# Side-chain swaps in a minibinder against NusA

The target is transcription elongation factor NusA.

Target sequence: MVKIPLDYICVKTGILCPRCHRLVESGKVSKEEIPIMKALIELEEDKEFKQLKDVTYYKAIVGKDLIVIIVKSGGADQLVLKRAAKALSDALGKRVQIVEQTGDQKRLAAELLSPVRINGVNTVWLPDGSTEYIVRISRYELRSLPAKIEVLEEILSKMLGSTARIRAE

Starting binder: MKIKFIEFPGSPFSVVLDRENIHMIIIKGGKPYIFQMDKKDPNWEKHIDFMMEEVEEIERRMQ

All structures and effects on binding described here are computed predictions, not measurements.

1. Versus the starting design, the candidate with binder swaps Gln36Asn and Met51Leu is predicted to bind about equally well. On the binder's fourth strand, Asn36 keeps the backbone pairing with target Thr123 and adds a backbone hydrogen bond to target Asn122. On its helix, Leu51 only grazes the target, as methionine does. The starting binder remains the working design.

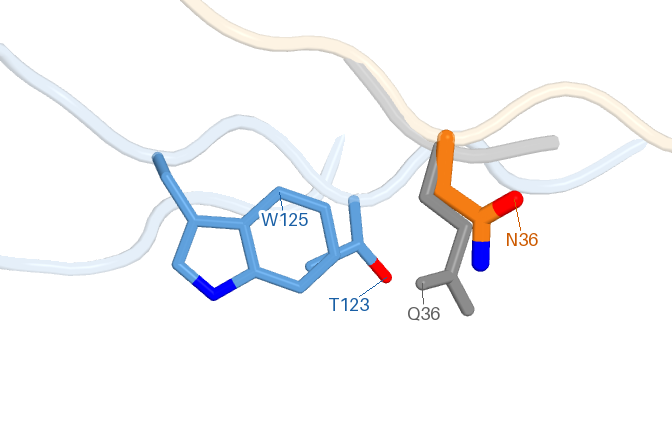
Gln36Asn beside target Thr123 and Trp125, with the old side chain gray, the new one orange and target residues blue. The close-ups each come from a single predicted structure, whose polar contacts are dashed; the text counts only contacts that most of the models share.

2. The predicted effect of Phe35Pro on affinity is detrimental. Phe35, on the fourth strand, rests against target Val124 and Ile134, whereas the proline candidate has no reliable docked structure. Proline removes both an aromatic ring and a backbone NH, probably harming packing and strand geometry together. Phe35 stays.

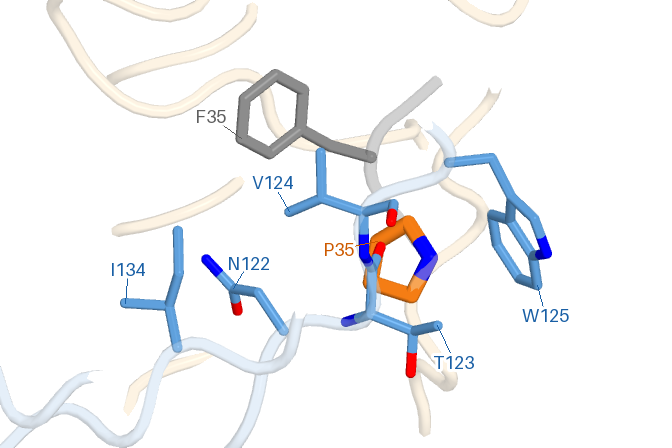
Phe35Pro laid onto the earlier pose, near target Val124 and Ile134.

3. Relative to the working design, His47Phe makes a poorer predicted binder. His47, on the helix, hydrogen-bonds to target Arg136 and Glu169; with phenylalanine, the binder's placement becomes uncertain. A wholly nonpolar ring may be ill suited to these charged neighbours, and the swap is dropped.

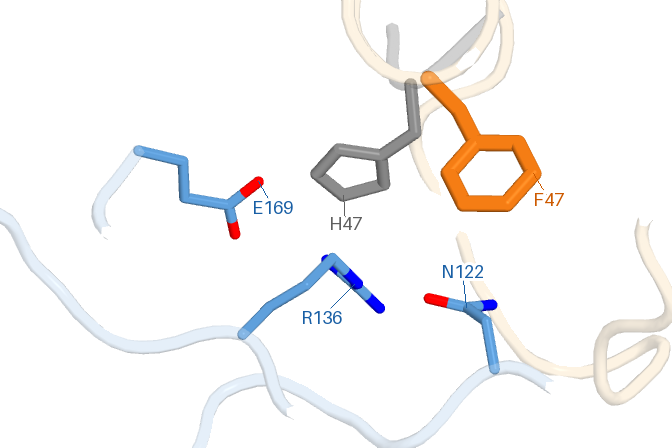
His47Phe with target Asn122, Arg136 and Glu169.

4. His47Gln is predicted to be an improvement. Glutamine gives up histidine's hydrogen bonds and only brushes target Asn122 and Arg136, so the contacts do not explain the gain. This candidate becomes the working design.

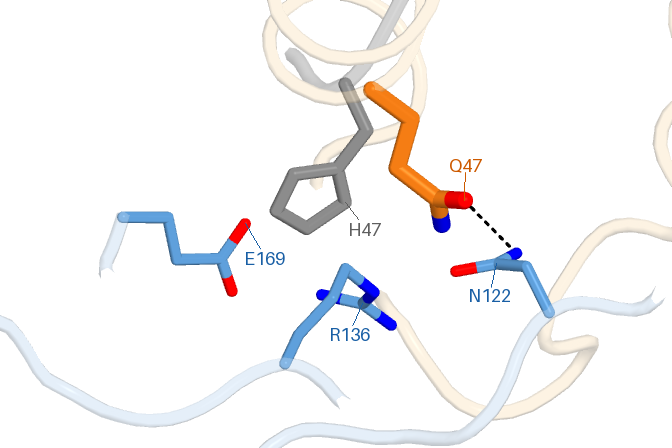
His47Gln with target Asn122, Arg136 and Glu169.

5. Consider Glu57Met, which leaves predicted binding about the same. Glutamate at this helix position scarcely reaches target Arg167, while methionine lies against it. The added contact brings no evident advantage, and the swap is not kept.

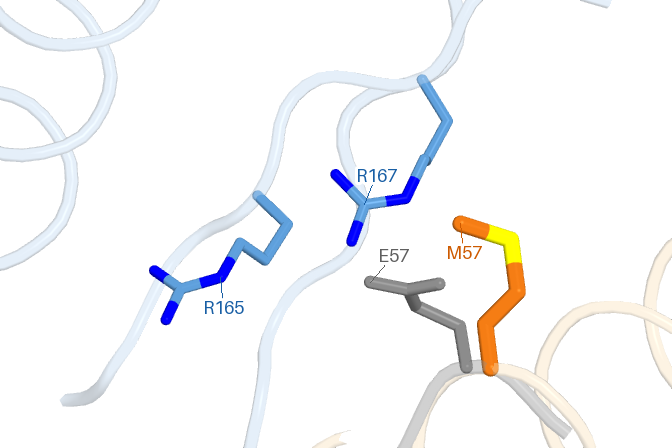
Glu57Met with target Arg165 and Arg167.

6. Versus the working design, Gln47Phe with Glu53Gln is predicted to bind far worse. Beforehand, binder Gln47 touches the target lightly and Glu53, also on the helix, has no consistent partner; afterward, no dependable arrangement emerges. The result echoes the earlier phenylalanine at 47, although Glu53Gln may contribute. Both swaps are dropped.

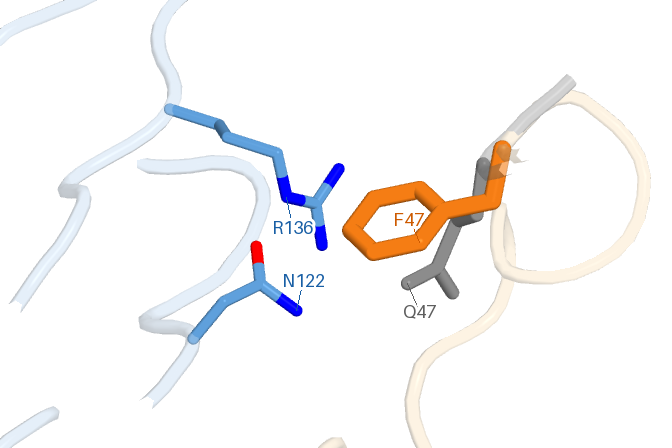
Gln47Phe with target Asn122 and Arg136.

7. The expected effect of Met51Phe on affinity is beneficial. Methionine sits against target Asn122, whereas the ring reaches target Val124, plausibly a better match for a hydrophobic group. Elsewhere, binder Phe35 and Gln47 gain contact with target Asn122, and binder Asn43 hydrogen-bonds to target Glu169. Phe51 is carried forward.

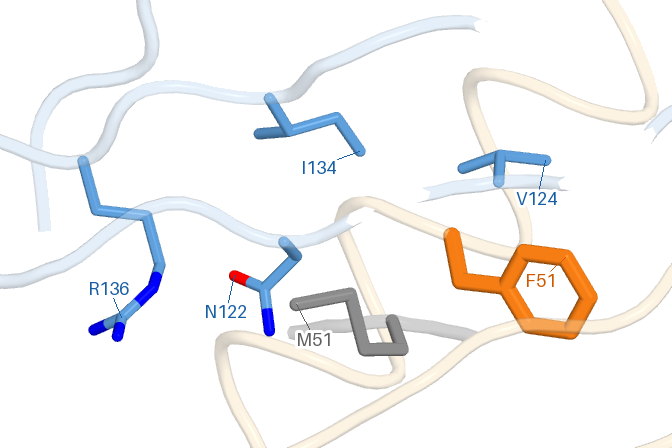
Met51Phe with target Asn122, Val124, Ile134 and Arg136.

8. Relative to the working design, Glu54Gln makes a roughly equivalent predicted binder. This helix position loses salt bridges to target Arg165 and Arg167, but escapes the like charge of target Glu132 and gains contact with target Ile134. These changes may cancel, and the swap is not adopted.

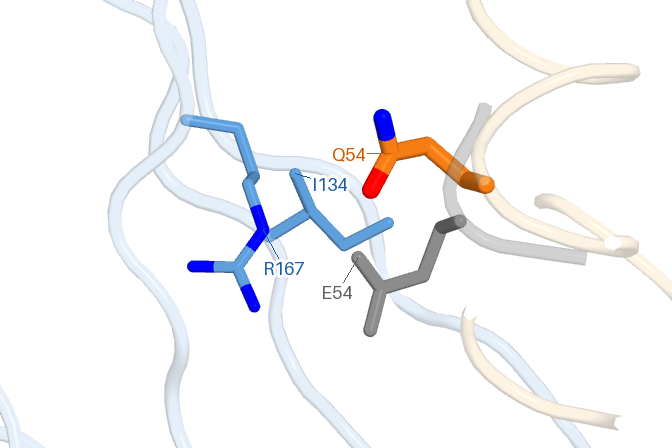
Glu54Gln near target Ile134 and Arg167, with the old binder laid onto the new pose.

9. Phe51Tyr is expected to be an improvement. The ring trades its contact with target Val124 for one with Asn122, and now hydrogen-bonds to target Asn122 and Arg136. The added hydroxyl appears to let one side chain supply both aromatic bulk and polar recognition. Tyr51 enters the working design.

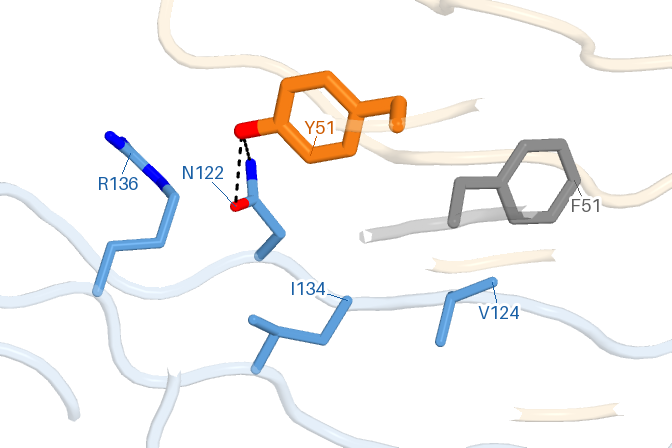
Phe51Tyr with target Asn122, Val124, Ile134 and Arg136.

10. Consider Glu54Gln together with Glu57Asp, a pair that helps predicted binding. Gln54 still lies against target Ile134 and Arg167 but forfeits its salt bridge to the latter, while Asp57 preserves the bridge that Glu57 now makes to that arginine. Binder Pro32 also gains contact with target Pro127. Neither swap is tested alone in this background, so neither earns separate credit. Both are kept.

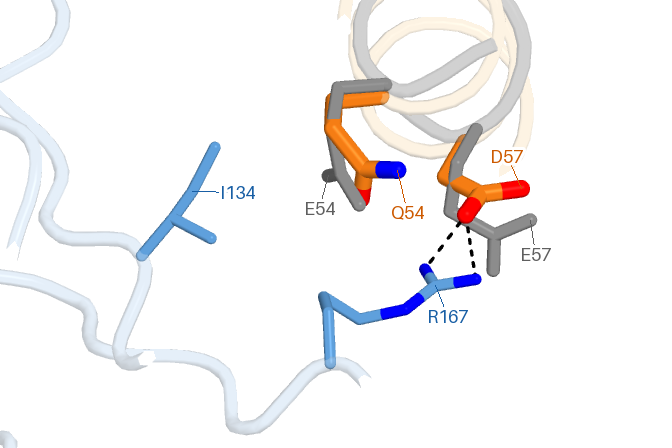
Glu54Gln and Glu57Asp with target Ile134 and Arg167.

11. Versus the working design, Arg61Lys is predicted to bind far worse. Arg61, near the helix end, forms a salt bridge with target Glu132. Lysine loses it and sits near the positive charges of target Arg165 and Arg167. Charge alone seems insufficient without arginine's reach and broad guanidinium group, so Arg61 stays.

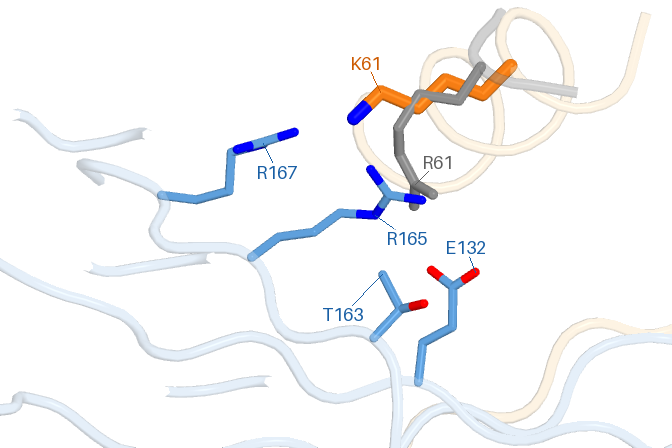
Arg61Lys with target Glu132, Arg165 and Arg167.

12. Essentially no effect on affinity is expected from Asp57Ala. Alanine surrenders the salt bridge and most of the contact with target Arg167, which suggests that this ion pair contributes little overall. The working design retains Asp57.

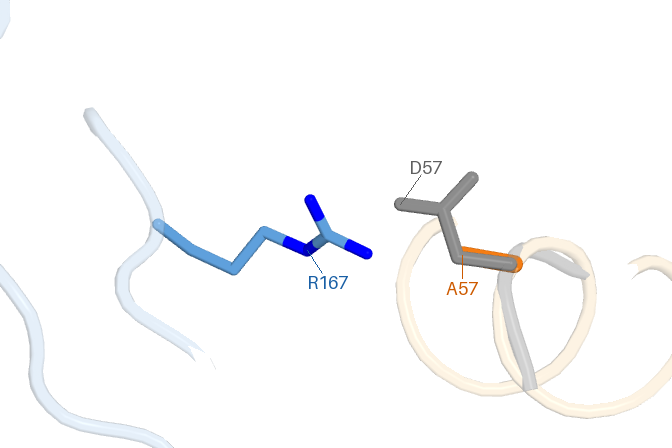
Asp57Ala with target Arg167.

13. Relative to the working design, Phe35Tyr makes a far poorer predicted binder. Tyrosine holds on to target Val124 but loses target Ile134. The hydroxyl that suits binder position 51 is probably a burden on this hydrophobic patch, where neither side chain can hydrogen-bond to it. Phe35 is retained.

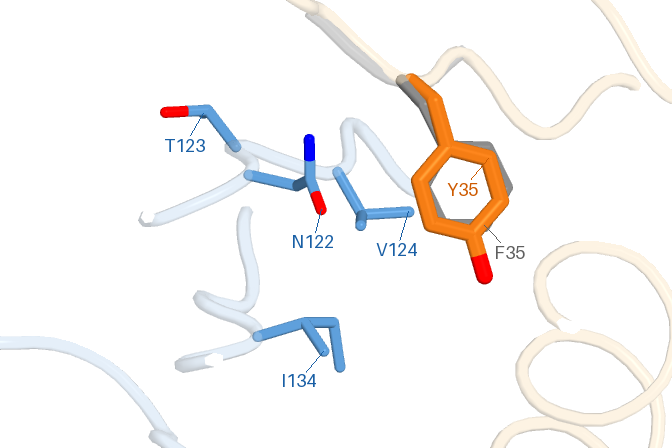
Phe35Tyr with target Val124 and Ile134.

14. Arg61Tyr is predicted to be a large setback. Tyrosine meets target Ile134 and Arg167 and makes a backbone hydrogen bond with the latter, but the bridge to target Glu132 disappears. Binder Phe50 also loses contact with target Arg136 and Arg167. The new contacts apparently cannot compensate, and the swap is discarded.

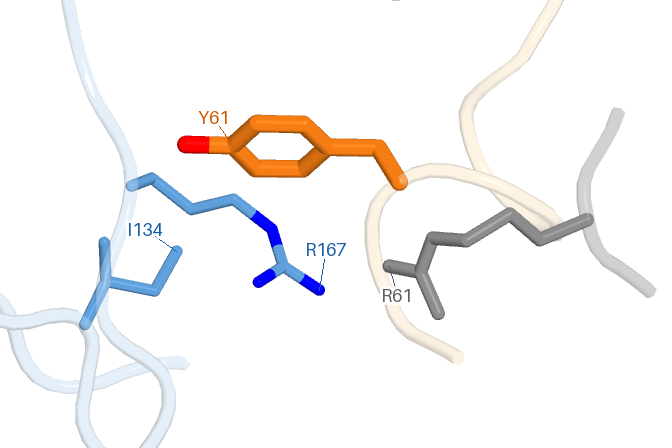
Arg61Tyr near target Ile134 and Arg167, with the old binder laid onto the new pose.

15. Consider the reversal Tyr51Phe, which greatly hurts predicted binding. The ring still touches target Asn122, but its hydrogen bonds to target Asn122 and Arg136 vanish. Since only the hydroxyl is removed, this strengthens the inference that those bonds matter. Tyr51 stays.

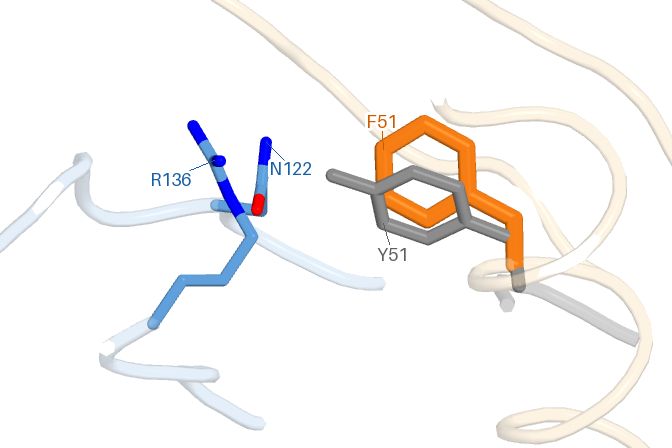
Tyr51Phe with target Asn122 and Arg136.

16. Versus the working design, Ile34Gln with Phe50Glu is predicted to bind far worse. On the strand, Gln34 preserves backbone pairing and packing with target Trp125. On the helix, Glu50 loses the ring's contacts with target Arg136, Arg167 and Glu169 and brings a like charge near that glutamate. Binder Tyr51 also loses its bond to target Arg136. Position 50 is the likelier cause, though it is not isolated, and neither swap is kept.

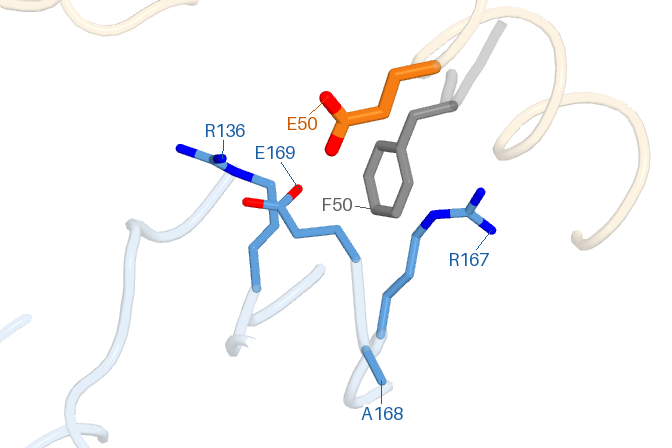
Phe50Glu with target Arg136, Arg167 and Glu169.

17. The computed effect of Arg61Trp on affinity is strongly detrimental. Like tyrosine, tryptophan settles against target Ile134 and Arg167 and lacks the bridge to target Glu132. Binder Gln54 loses its contacts with that isoleucine and arginine, so the ring may merely displace a neighbour. Arg61 remains.

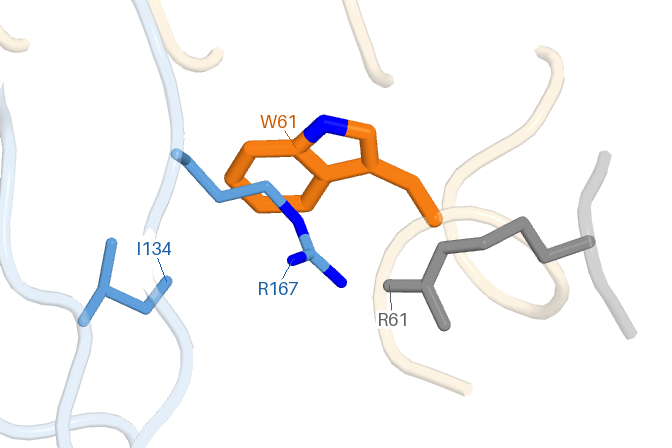
Arg61Trp near target Ile134 and Arg167, with the old binder laid onto the new pose.

18. Relative to the working design, Asp57Tyr makes an about equivalent predicted binder. The salt bridge to target Arg167 gives way to packing against target Arg165 and Arg167. Position 57 again looks tolerant, and the working design is unchanged.

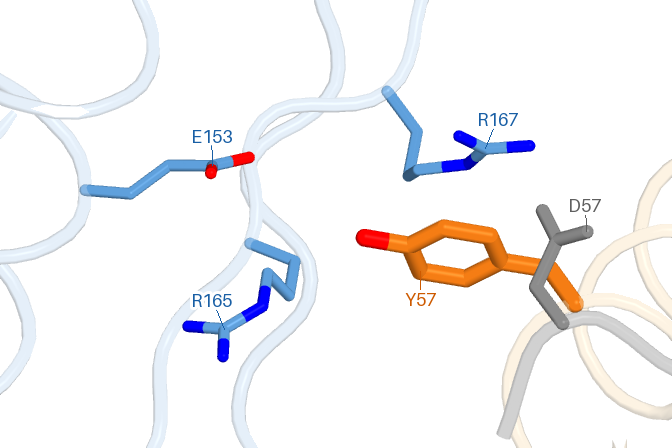
Asp57Tyr with target Glu153, Arg165 and Arg167.

19. Gln36Lys is expected to be a setback. Lysine keeps the backbone hydrogen bonds to target Asn122 and Thr123 and the packing against target Trp125. Binder Pro32 loses touch with target Pro127 while binder Asp41 gains a salt bridge to target Arg136, so the contacts offer no clear explanation. Gln36 stays.

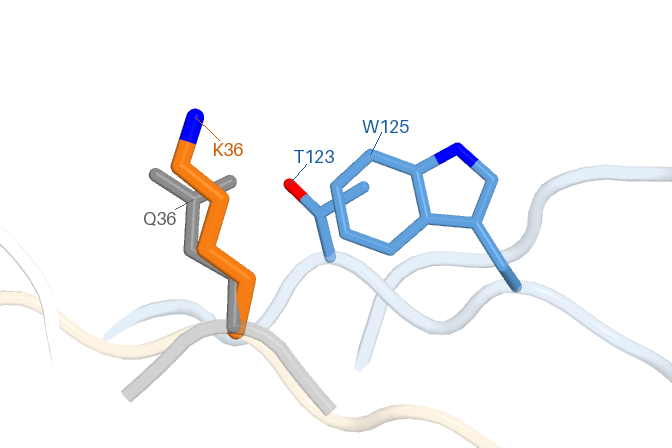
Gln36Lys with target Thr123 and Trp125.

The best design overall is candidate 10, which carries His47Gln, Met51Tyr, Glu54Gln and Glu57Asp. It is predicted to bind far better than the starting design, and its interface is modelled with confidence.

Final binder: MKIKFIEFPGSPFSVVLDRENIHMIIIKGGKPYIFQMDKKDPNWEKQIDFYMEQVEDIERRMQ

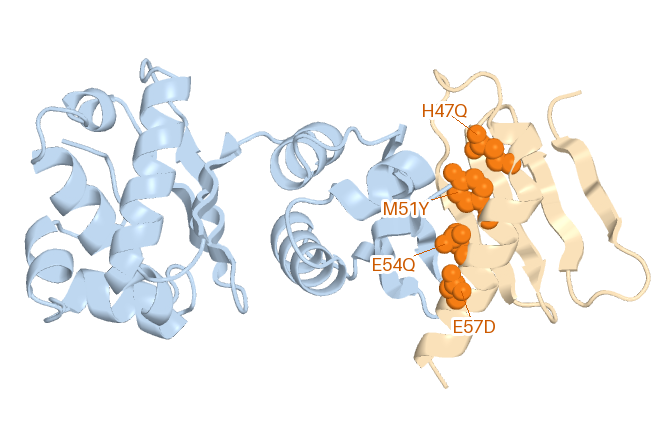
The final complex, with the target pale blue, the binder pale orange and the side chains that differ from the start as orange spheres.

The predictions favor a binder that pairs a strand with the target and lays a helix alongside. Binder positions 34 and 36 make backbone hydrogen bonds with target Trp125 and Thr123, while binder residues 31 to 33 and Ile58 cover target Leu126 and Pro127. Position 35 does best with phenylalanine against target Val124 and Ile134.

On the binder's helix, the favored residues are tyrosine at 51, to hydrogen-bond with target Asn122 and Arg136, and arginine at 61, to reach target Glu132. Glutamine is the best residue tried at 47. Phenylalanine at 50 and glutamine at 54 also appear suitable, although their advantage is seen only in paired swaps. Position 57 accepts acidic, small or bulky side chains.

The predictions disfavor proline or tyrosine at binder position 35, lysine at 36, phenylalanine at 47, loss of the hydroxyl at 51, lysine or a large aromatic ring at 61, and probably a negative charge at 50.